The target is a helix-turn-helix domain protein from Bacteroidota.

Target sequence: MLFNLIGKSMAKREKVNLNRLRIVLAEKNKTNRWLAEQLGVTEGTVSKWATNTHQPTLETLYQISVLFKIDIHDLIESTLPKK

Starting antibody Fv, numbered sequentially along each chain: VH: QVQLVQSGAEVKKPGSSVKVSCKASGGSIVVFANSWVRQAPGQGLEWMGWILLLLGKTNYAQKFQGRVIITADESSNTAYMELNSLKSEDTAVYYCAKAVLLFPPGVSGYRVTPIDIWGQGTMVTVSS VL: DIVLTQTPLSLPVSLGDQASISCRSSQSLLGSDGDNELHWYLQKPGQSPKLLIYKASNRYSGVPDRFSGSGSGTDFTLKISRVEAEDLGVYFCSQTLNPERMTFGAGTKLELK

A model of the two together, with the target as the first chain:
Amino acid sequence: MLFNLIGKSMAKREKVNLNRLRIVLAEKNKTNRWLAEQLGVTEGTVSKWATNTHQPTLETLYQISVLFKIDIHDLIESTLPKK
Amino acid sequence: QVQLVQSGAEVKKPGSSVKVSCKASGGSIVVFANSWVRQAPGQGLEWMGWILLLLGKTNYAQKFQGRVIITADESSNTAYMELNSLKSEDTAVYYCAKAVLLFPPGVSGYRVTPIDIWGQGTMVTVSS
Amino acid sequence: DIVLTQTPLSLPVSLGDQASISCRSSQSLLGSDGDNELHWYLQKPGQSPKLLIYKASNRYSGVPDRFSGSGSGTDFTLKISRVEAEDLGVYFCSQTLNPERMTFGAGTKLELK
């Protein structure tokens, strides 16, 4: 039991939602493919960003914010509880 | 889906200047490396420079430094290349072309993708 | 600037031949991330160049599998397993290792004997 608890925490990392790219893409009515074409990356890379499996760099988030004409903070999840 | 459409052919006299336009559709020039490449008749490709609007930066090939000015207008989604003090050896097809800035993790600074979309080309002829 | 030297400058072939084009770089194009920043283009007569191979060995979308790229560091090769008429034209290598200055090779003309 003890090894299993330690092993699970070490063997599988829980996915953390840090970016809001999926939400912003939906709000702008744009696909992963469209964004991949705009940024010169693969659709798979954008998919990993949108699922929060991987994170874009801060410079990439800046690039996306300029592309969509939104605040970079719209691309980042709030870490504070809502009222 | 990104397309680049250039202004029409021009005939110029030595000593004059030319300004070629490149209008983008299907994407925003803000995130591109808006690139210019020329090709003299029967010759190879010559990179002239690019403008990196996101970084507020312009890079020129050493050969063209001081004669070329690359600019862009975000509101019209159009890039421009101006070549001054034209000579007969500047007779060439001038291409605008798209690459994109990349900010991959673990890389100092930035990378640029290979050019993947080219305009149709603009023939500039310099003759007396 | 990074100099790219292509050989041969002219490559006469018959349709159905295998073709091989070399690009040699004046310095290593292997980036710190393990990618080689060497790319191949085809320019058919009267057309703009088109991307064929990026990062030494990756086929661009829509490029037939008879095209393959290989090499690392300073020595790179483009191969066409069976040349077709639509493959005729001029092949250029280019590098993007230096994000301040892109360069091209002089080109290799693939033409019928």

Every structure and binding outcome described here is a computational prediction, not a measurement.

Is the heavy-chain V100→I / light-chain Y54→N variant worth pursuing? Yes, it is predicted to bind better, and it becomes the reference on which further mutations are made. In CDR-H3, valine lies against target L39 and G40, while the larger isoleucine keeps only L39. Heavy-chain S28 also loses its backbone hydrogen bond to target Q38. Light-chain position 54, in the framework, has no lasting contact before or after. These contacts do not explain the gain, and neither mutation can be credited alone.

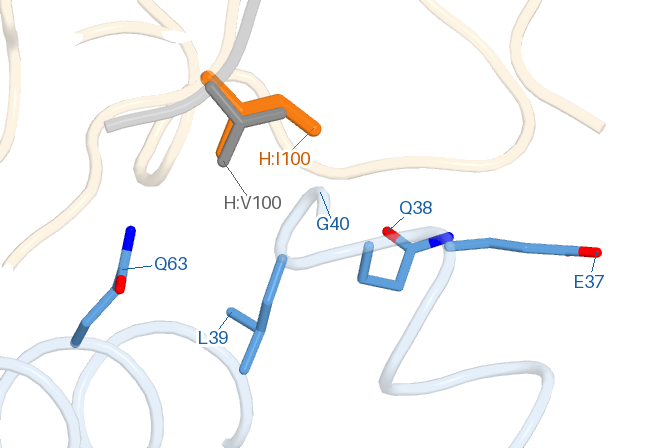
Heavy-chain V100→I near target L39 and G40, with the old side chain gray, the new one orange and target residues blue. Here and below, any dashes link polar atoms that lie close in one sampled model; the text counts only contacts that most of the models share.

True or false: with heavy-chain G26→D, the antibody binds less well than the reference? True, and by a wide predicted margin. This CDR-H1 glycine hydrogen-bonds through its backbone to target Q38, whereas the variant cannot be placed reliably on the target. Glycine allows backbone shapes that other residues resist, so aspartate may distort the loop.

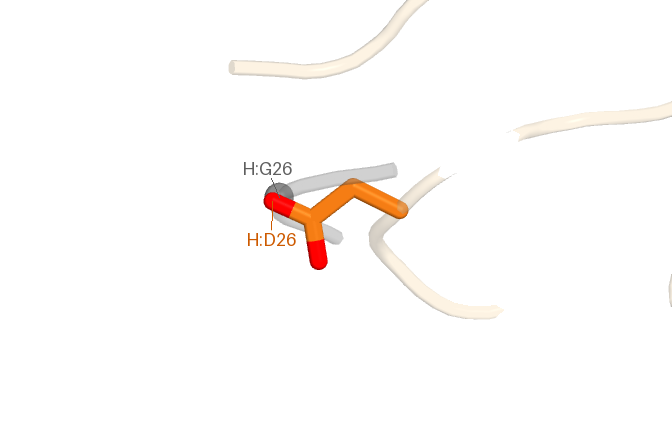
Heavy-chain G26→D, with no target residue near enough to show.

Where does heavy-chain L54→V land relative to the reference? Below it in predicted binding. From CDR-H2, leucine rests against Y62, Q63 and V66 on a target helix. Valine retains Y62 and Q63 but loses V66. Both side chains are hydrophobic, so the likely problem is valine's shorter reach.

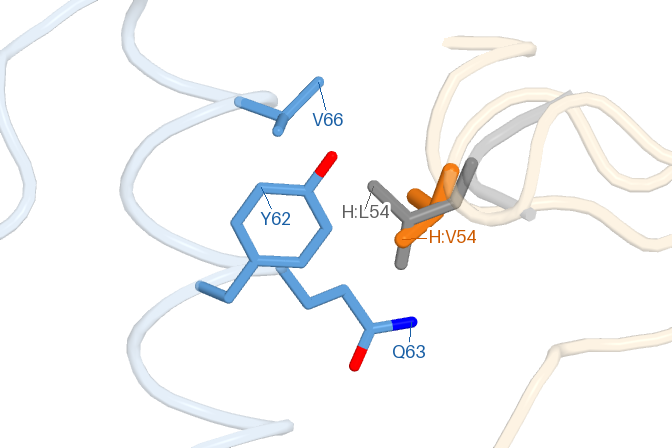
Heavy-chain L54→V beside target Y62, Q63 and V66.

Is heavy-chain V30→A / L54→F an upgrade or a downgrade? A predicted downgrade. In the reference, V30 of CDR-H1 and L54 both meet target V66, with L54 also covering Y62 and Q63. The variant's binding arrangement is uncertain. Alanine may leave a gap, or phenylalanine may crowd the helix, but this step cannot separate their effects.

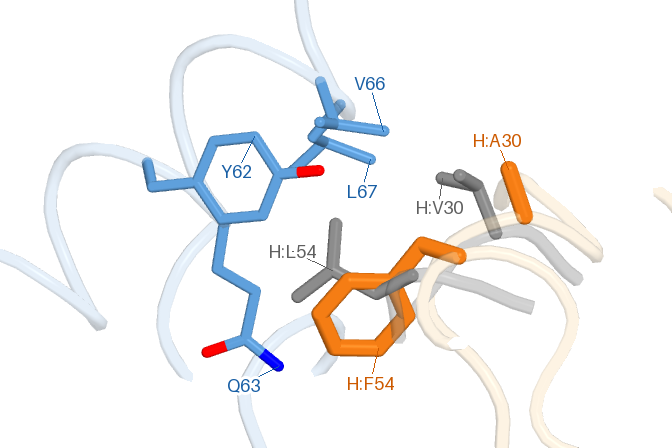
Heavy-chain V30→A / L54→F with target Y62, Q63, V66 and L67.

Is heavy-chain V30→I worth pursuing? Not for binding, which is predicted to stay about the same, so the reference keeps valine. Either residue sits against target V66. There seems to be room for the extra carbon, but it finds no new partner.

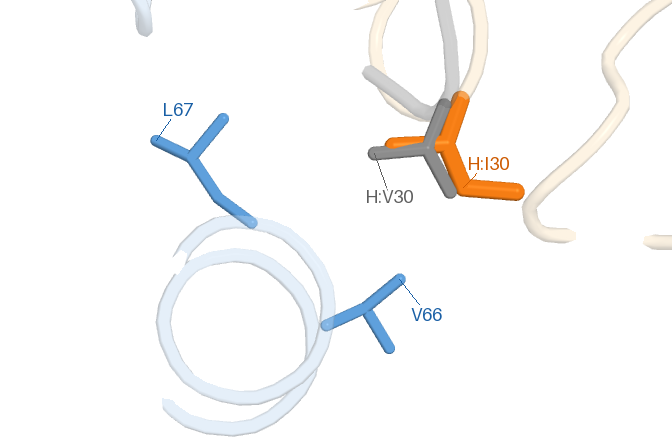
Heavy-chain V30→I next to target V66 and L67.

True or false: heavy-chain V30→R weakens binding? True, the modelled binding is far poorer. Valine offers target V66 a small nonpolar partner, while arginine yields no dependable model of the complex. Since isoleucine is tolerated, arginine's charge or much greater length is the probable obstacle.

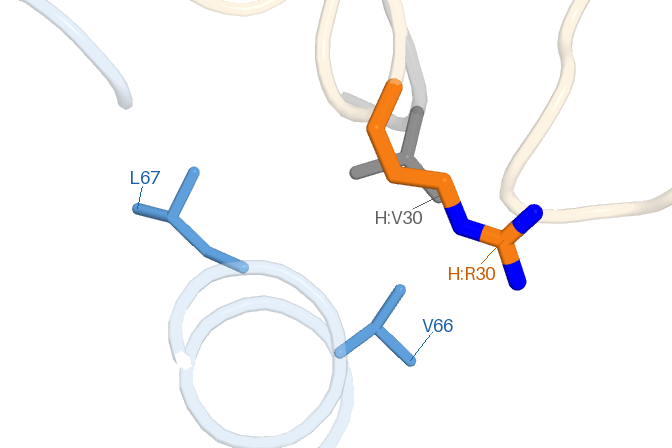
Heavy-chain V30→R next to target V66 and L67.

Where does heavy-chain L102→Y land against the reference? Far below it in the predictions. This CDR-H3 leucine only grazes target L39, G40 and V41, where a helix gives way to a loop. With tyrosine, no convincing bound structure emerges. Even a lightly engaged position may lack room for a rigid ring.

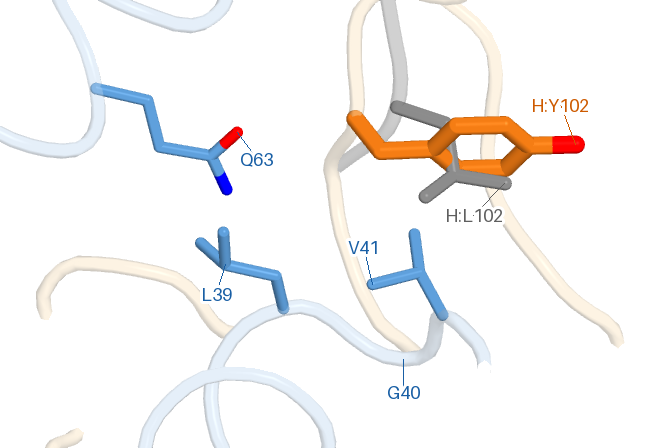
Heavy-chain L102→Y near target L39, G40, V41 and Q63.

Is heavy-chain L54→R an upgrade or a downgrade? A large downgrade in computed binding. Leucine's fit against target Y62, Q63 and V66 gives way to an uncertain placement of the antibody. Burying a charge is costly without an opposite charge to meet it, which may be why this uncharged patch suits leucine better.

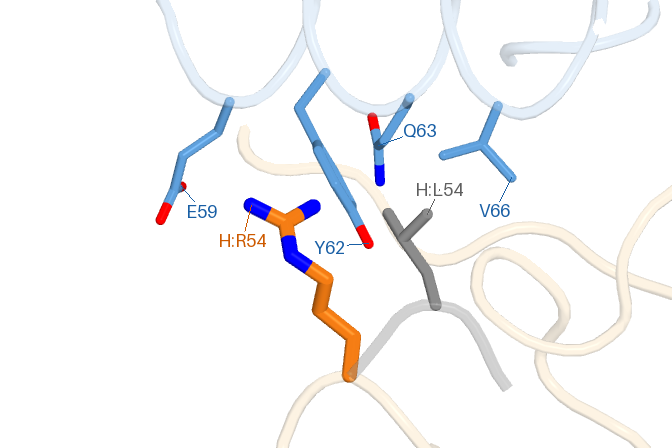
Heavy-chain L54→R with target E59, Y62, Q63 and V66.

Is heavy-chain V31→I worth pursuing? Yes, it is expected to bind better, and it becomes the reference. Going into this step, the CDR-H1 valine leans on target Q63. Isoleucine keeps that contact and also reaches target Q38 and L67. Its extra carbon plausibly fills space between the target helices while preserving valine's branched, nonpolar character.

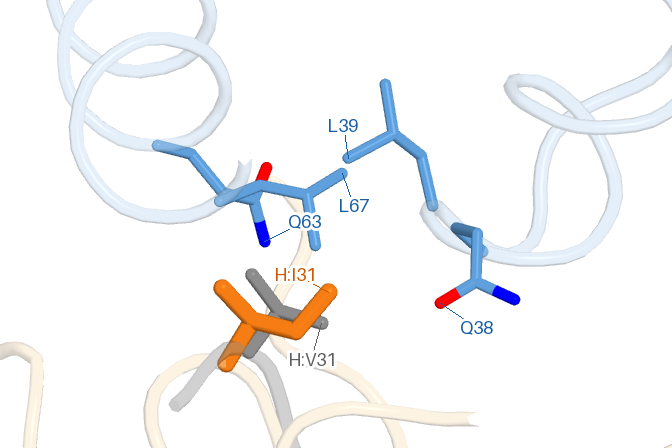
Heavy-chain V31→I among target Q38, L39, Q63 and L67.

True or false: on this updated reference, heavy-chain G26→D reduces binding? True, it is predicted to bind less well. Glycine's backbone hydrogen bond to target Q38 disappears, and aspartate merely brushes target W34 and Q38. Two losses in different backgrounds suggest that this position depends on glycine's small size or flexibility.

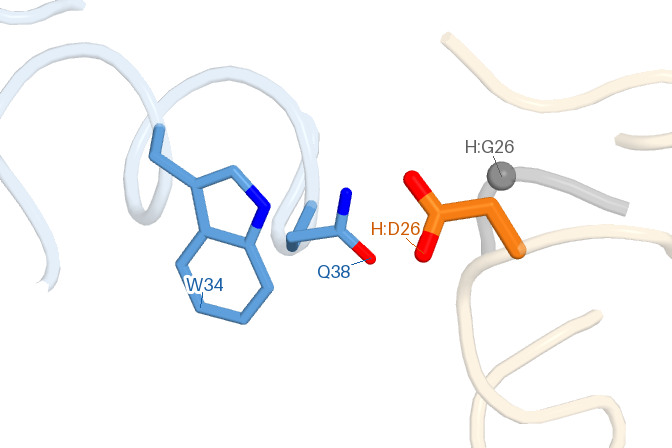
Heavy-chain G26→D beside target W34 and Q38.

Where does heavy-chain F103→Y land? Far below the reference in modelled binding. This CDR-H3 phenylalanine lies against target E59 and Q63 and makes a backbone hydrogen bond to target T57. Tyrosine adds only a hydroxyl, yet leaves the complex without a trustworthy structure. The ring tip may have no space or hydrogen-bonding partner for that group.

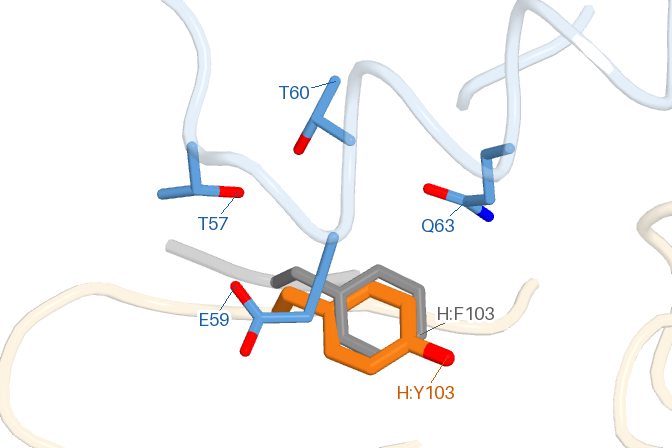
Heavy-chain F103→Y with target T57, E59, T60 and Q63.

Is heavy-chain G27→D an upgrade or a downgrade? A steep predicted downgrade. This CDR-H1 glycine makes only glancing contact with target Q38, and how the variant would sit on the target is unclear. So slight a contact hardly explains the drop, but the loop may accommodate a charged side chain poorly here too.

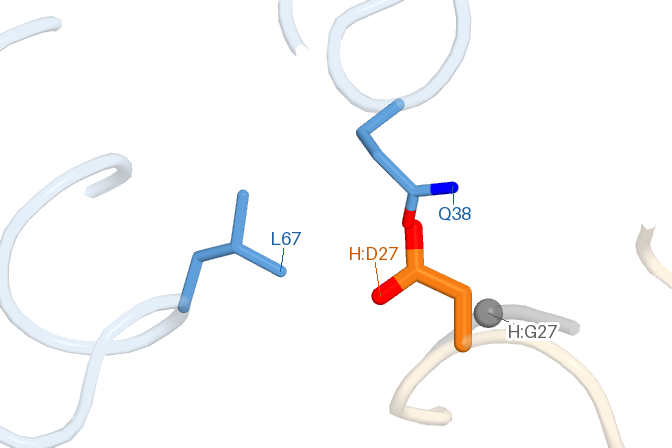
Heavy-chain G27→D, laid onto the earlier design's pose, near target Q38 and L67.

Is heavy-chain F103→K worth pursuing? No, it is predicted to bind far worse. Lysine could in principle pair with target E59, but no reliable interface replaces phenylalanine's contacts with target T57, E59 and Q63. Together with the tyrosine result, this suggests that the site prefers a flat, wholly nonpolar side chain.

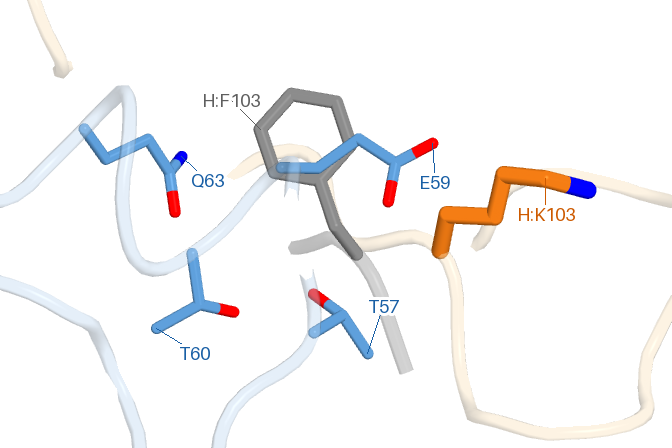
Heavy-chain F103→K with target T57, E59, T60 and Q63.

True or false: heavy-chain L102→I / T113→H falls short of the reference? True, its computed binding is much worse. In CDR-H3, I102 still skims target L39 and G40 but no longer V41. H113 keeps threonine's contact with target G40 and adds a hydrogen bond to its backbone, and heavy-chain I100 also gains contact with G40. These mostly added contacts do not account for the loss, and neither mutation can be singled out.

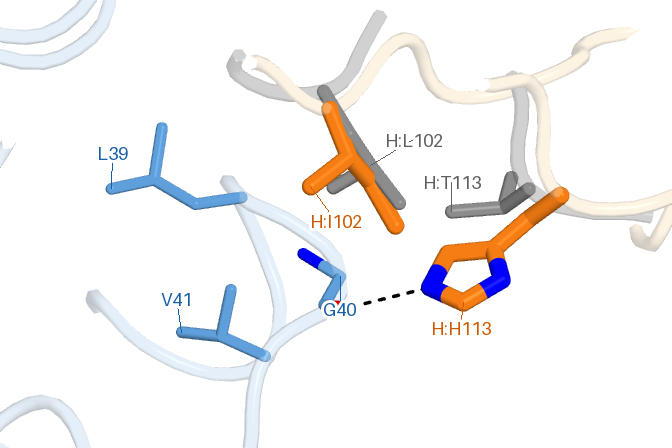
Heavy-chain L102→I / T113→H near target L39, G40 and V41.

Where does heavy-chain P114→A land relative to the reference? Above it in predicted binding, so this variant becomes the reference. Neither residue at this CDR-H3 position touches the target consistently, but contacts shift elsewhere. Heavy-chain I31 gains a backbone hydrogen bond to target Q63 and contact with target V66. Heavy-chain K98 gains a hydrogen bond to the backbone of target Q38, while heavy-chain I100 loses target L39. Removing proline's backbone constraint may let the loops settle more favorably.

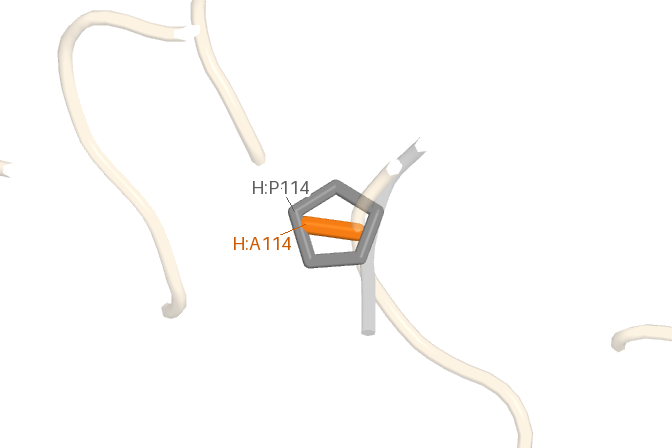
Heavy-chain P114→A, with no target residue close enough to draw.

Is heavy-chain L101→F an upgrade or a downgrade? A major downgrade in expected binding. Both residues make a backbone hydrogen bond from CDR-H3 to target Q63. Phenylalanine also presses against Q63, but heavy-chain F103 loses its own contact there. The new ring may displace a more valuable interaction.

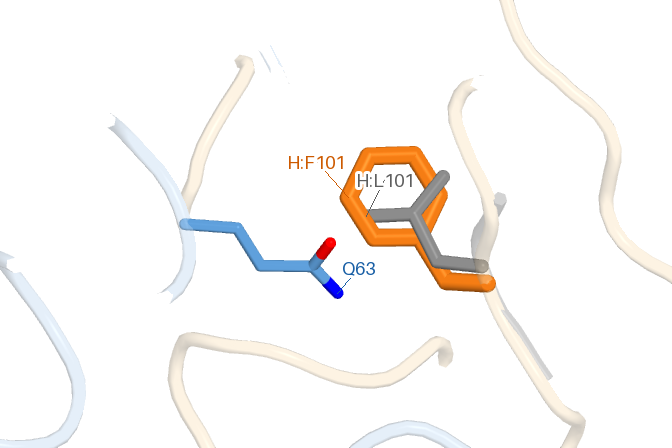
Heavy-chain L101→F beside target Q63.

Is heavy-chain S108→P worth pursuing? Not for binding, which is essentially unchanged in the prediction, so serine stays. Neither residue holds a contact with the target, and this part of CDR-H3 appears to accept a stiffer backbone without benefiting from it.

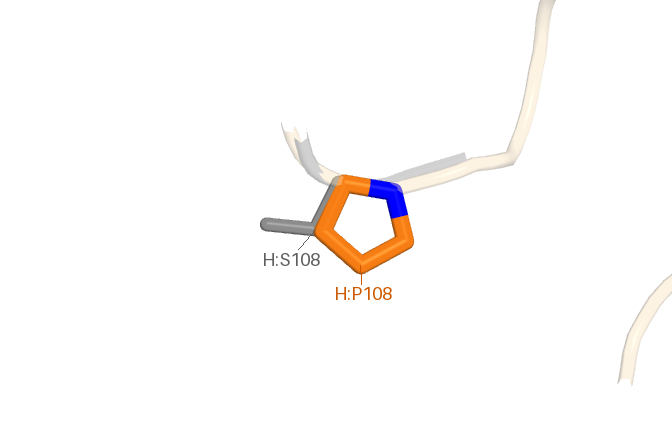
Heavy-chain S108→P, with no target residue near enough to appear.

The best design overall carries heavy-chain V31→I / V100→I / P114→A and light-chain Y54→N. It is predicted to bind far better than the starting antibody, with moderate confidence in its modelled interface.

Its sequence: VH: QVQLVQSGAEVKKPGSSVKVSCKASGGSIVIFANSWVRQAPGQGLEWMGWILLLLGKTNYAQKFQGRVIITADESSNTAYMELNSLKSEDTAVYYCAKAILLFPPGVSGYRVTAIDIWGQGTMVTVSS VL: DIVLTQTPLSLPVSLGDQASISCRSSQSLLGSDGDNELHWYLQKPGQSPKLLINKASNRYSGVPDRFSGSGSGTDFTLKISRVEAEDLGVYFCSQTLNPERMTFGAGTKLELK

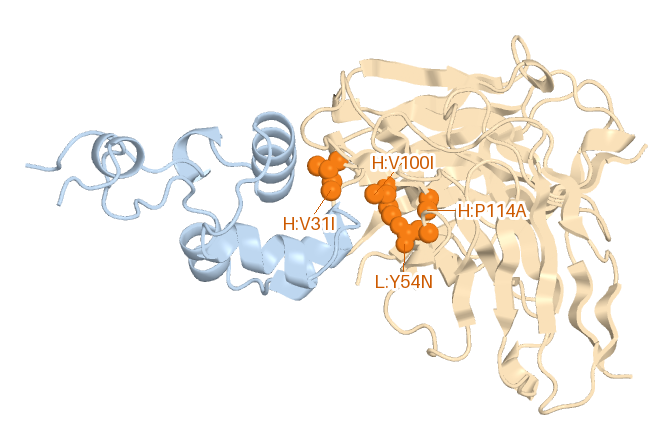
The final complex, with the target pale blue, the antibody pale orange and side chains that differ from the start as orange spheres.

Against this target, the predictions favor medium-sized, branched hydrophobic side chains over target Y62, Q63, V66 and L67. On the heavy chain, that means valine or isoleucine at 30, isoleucine at 31 and leucine at 54. They also favor heavy-chain phenylalanine at 103, against target E59 and Q63, with leucines retained at 101 and 102. Heavy-chain I100 and P105 extend the packing to target G40 and T57, respectively.

Hydrogen bonds involving the backbone link heavy-chain G26 and K98 to target Q38, heavy-chain I31 and L101 to target Q63, heavy-chain L54 to target Y62, and heavy-chain F103 to target T57. Loop shape therefore probably matters, consistent with the preference for heavy-chain glycines at 26 and 27 and alanine over proline at 114.

The heavy-chain changes that the predictions disfavor are aspartate at 26 or 27, arginine at 30 or 54, the shorter valine at 54, aromatic bulk at 101 or 102, and tyrosine or lysine at 103. They reward a close, largely nonpolar fit, and added contacts alone do not guarantee better predicted binding.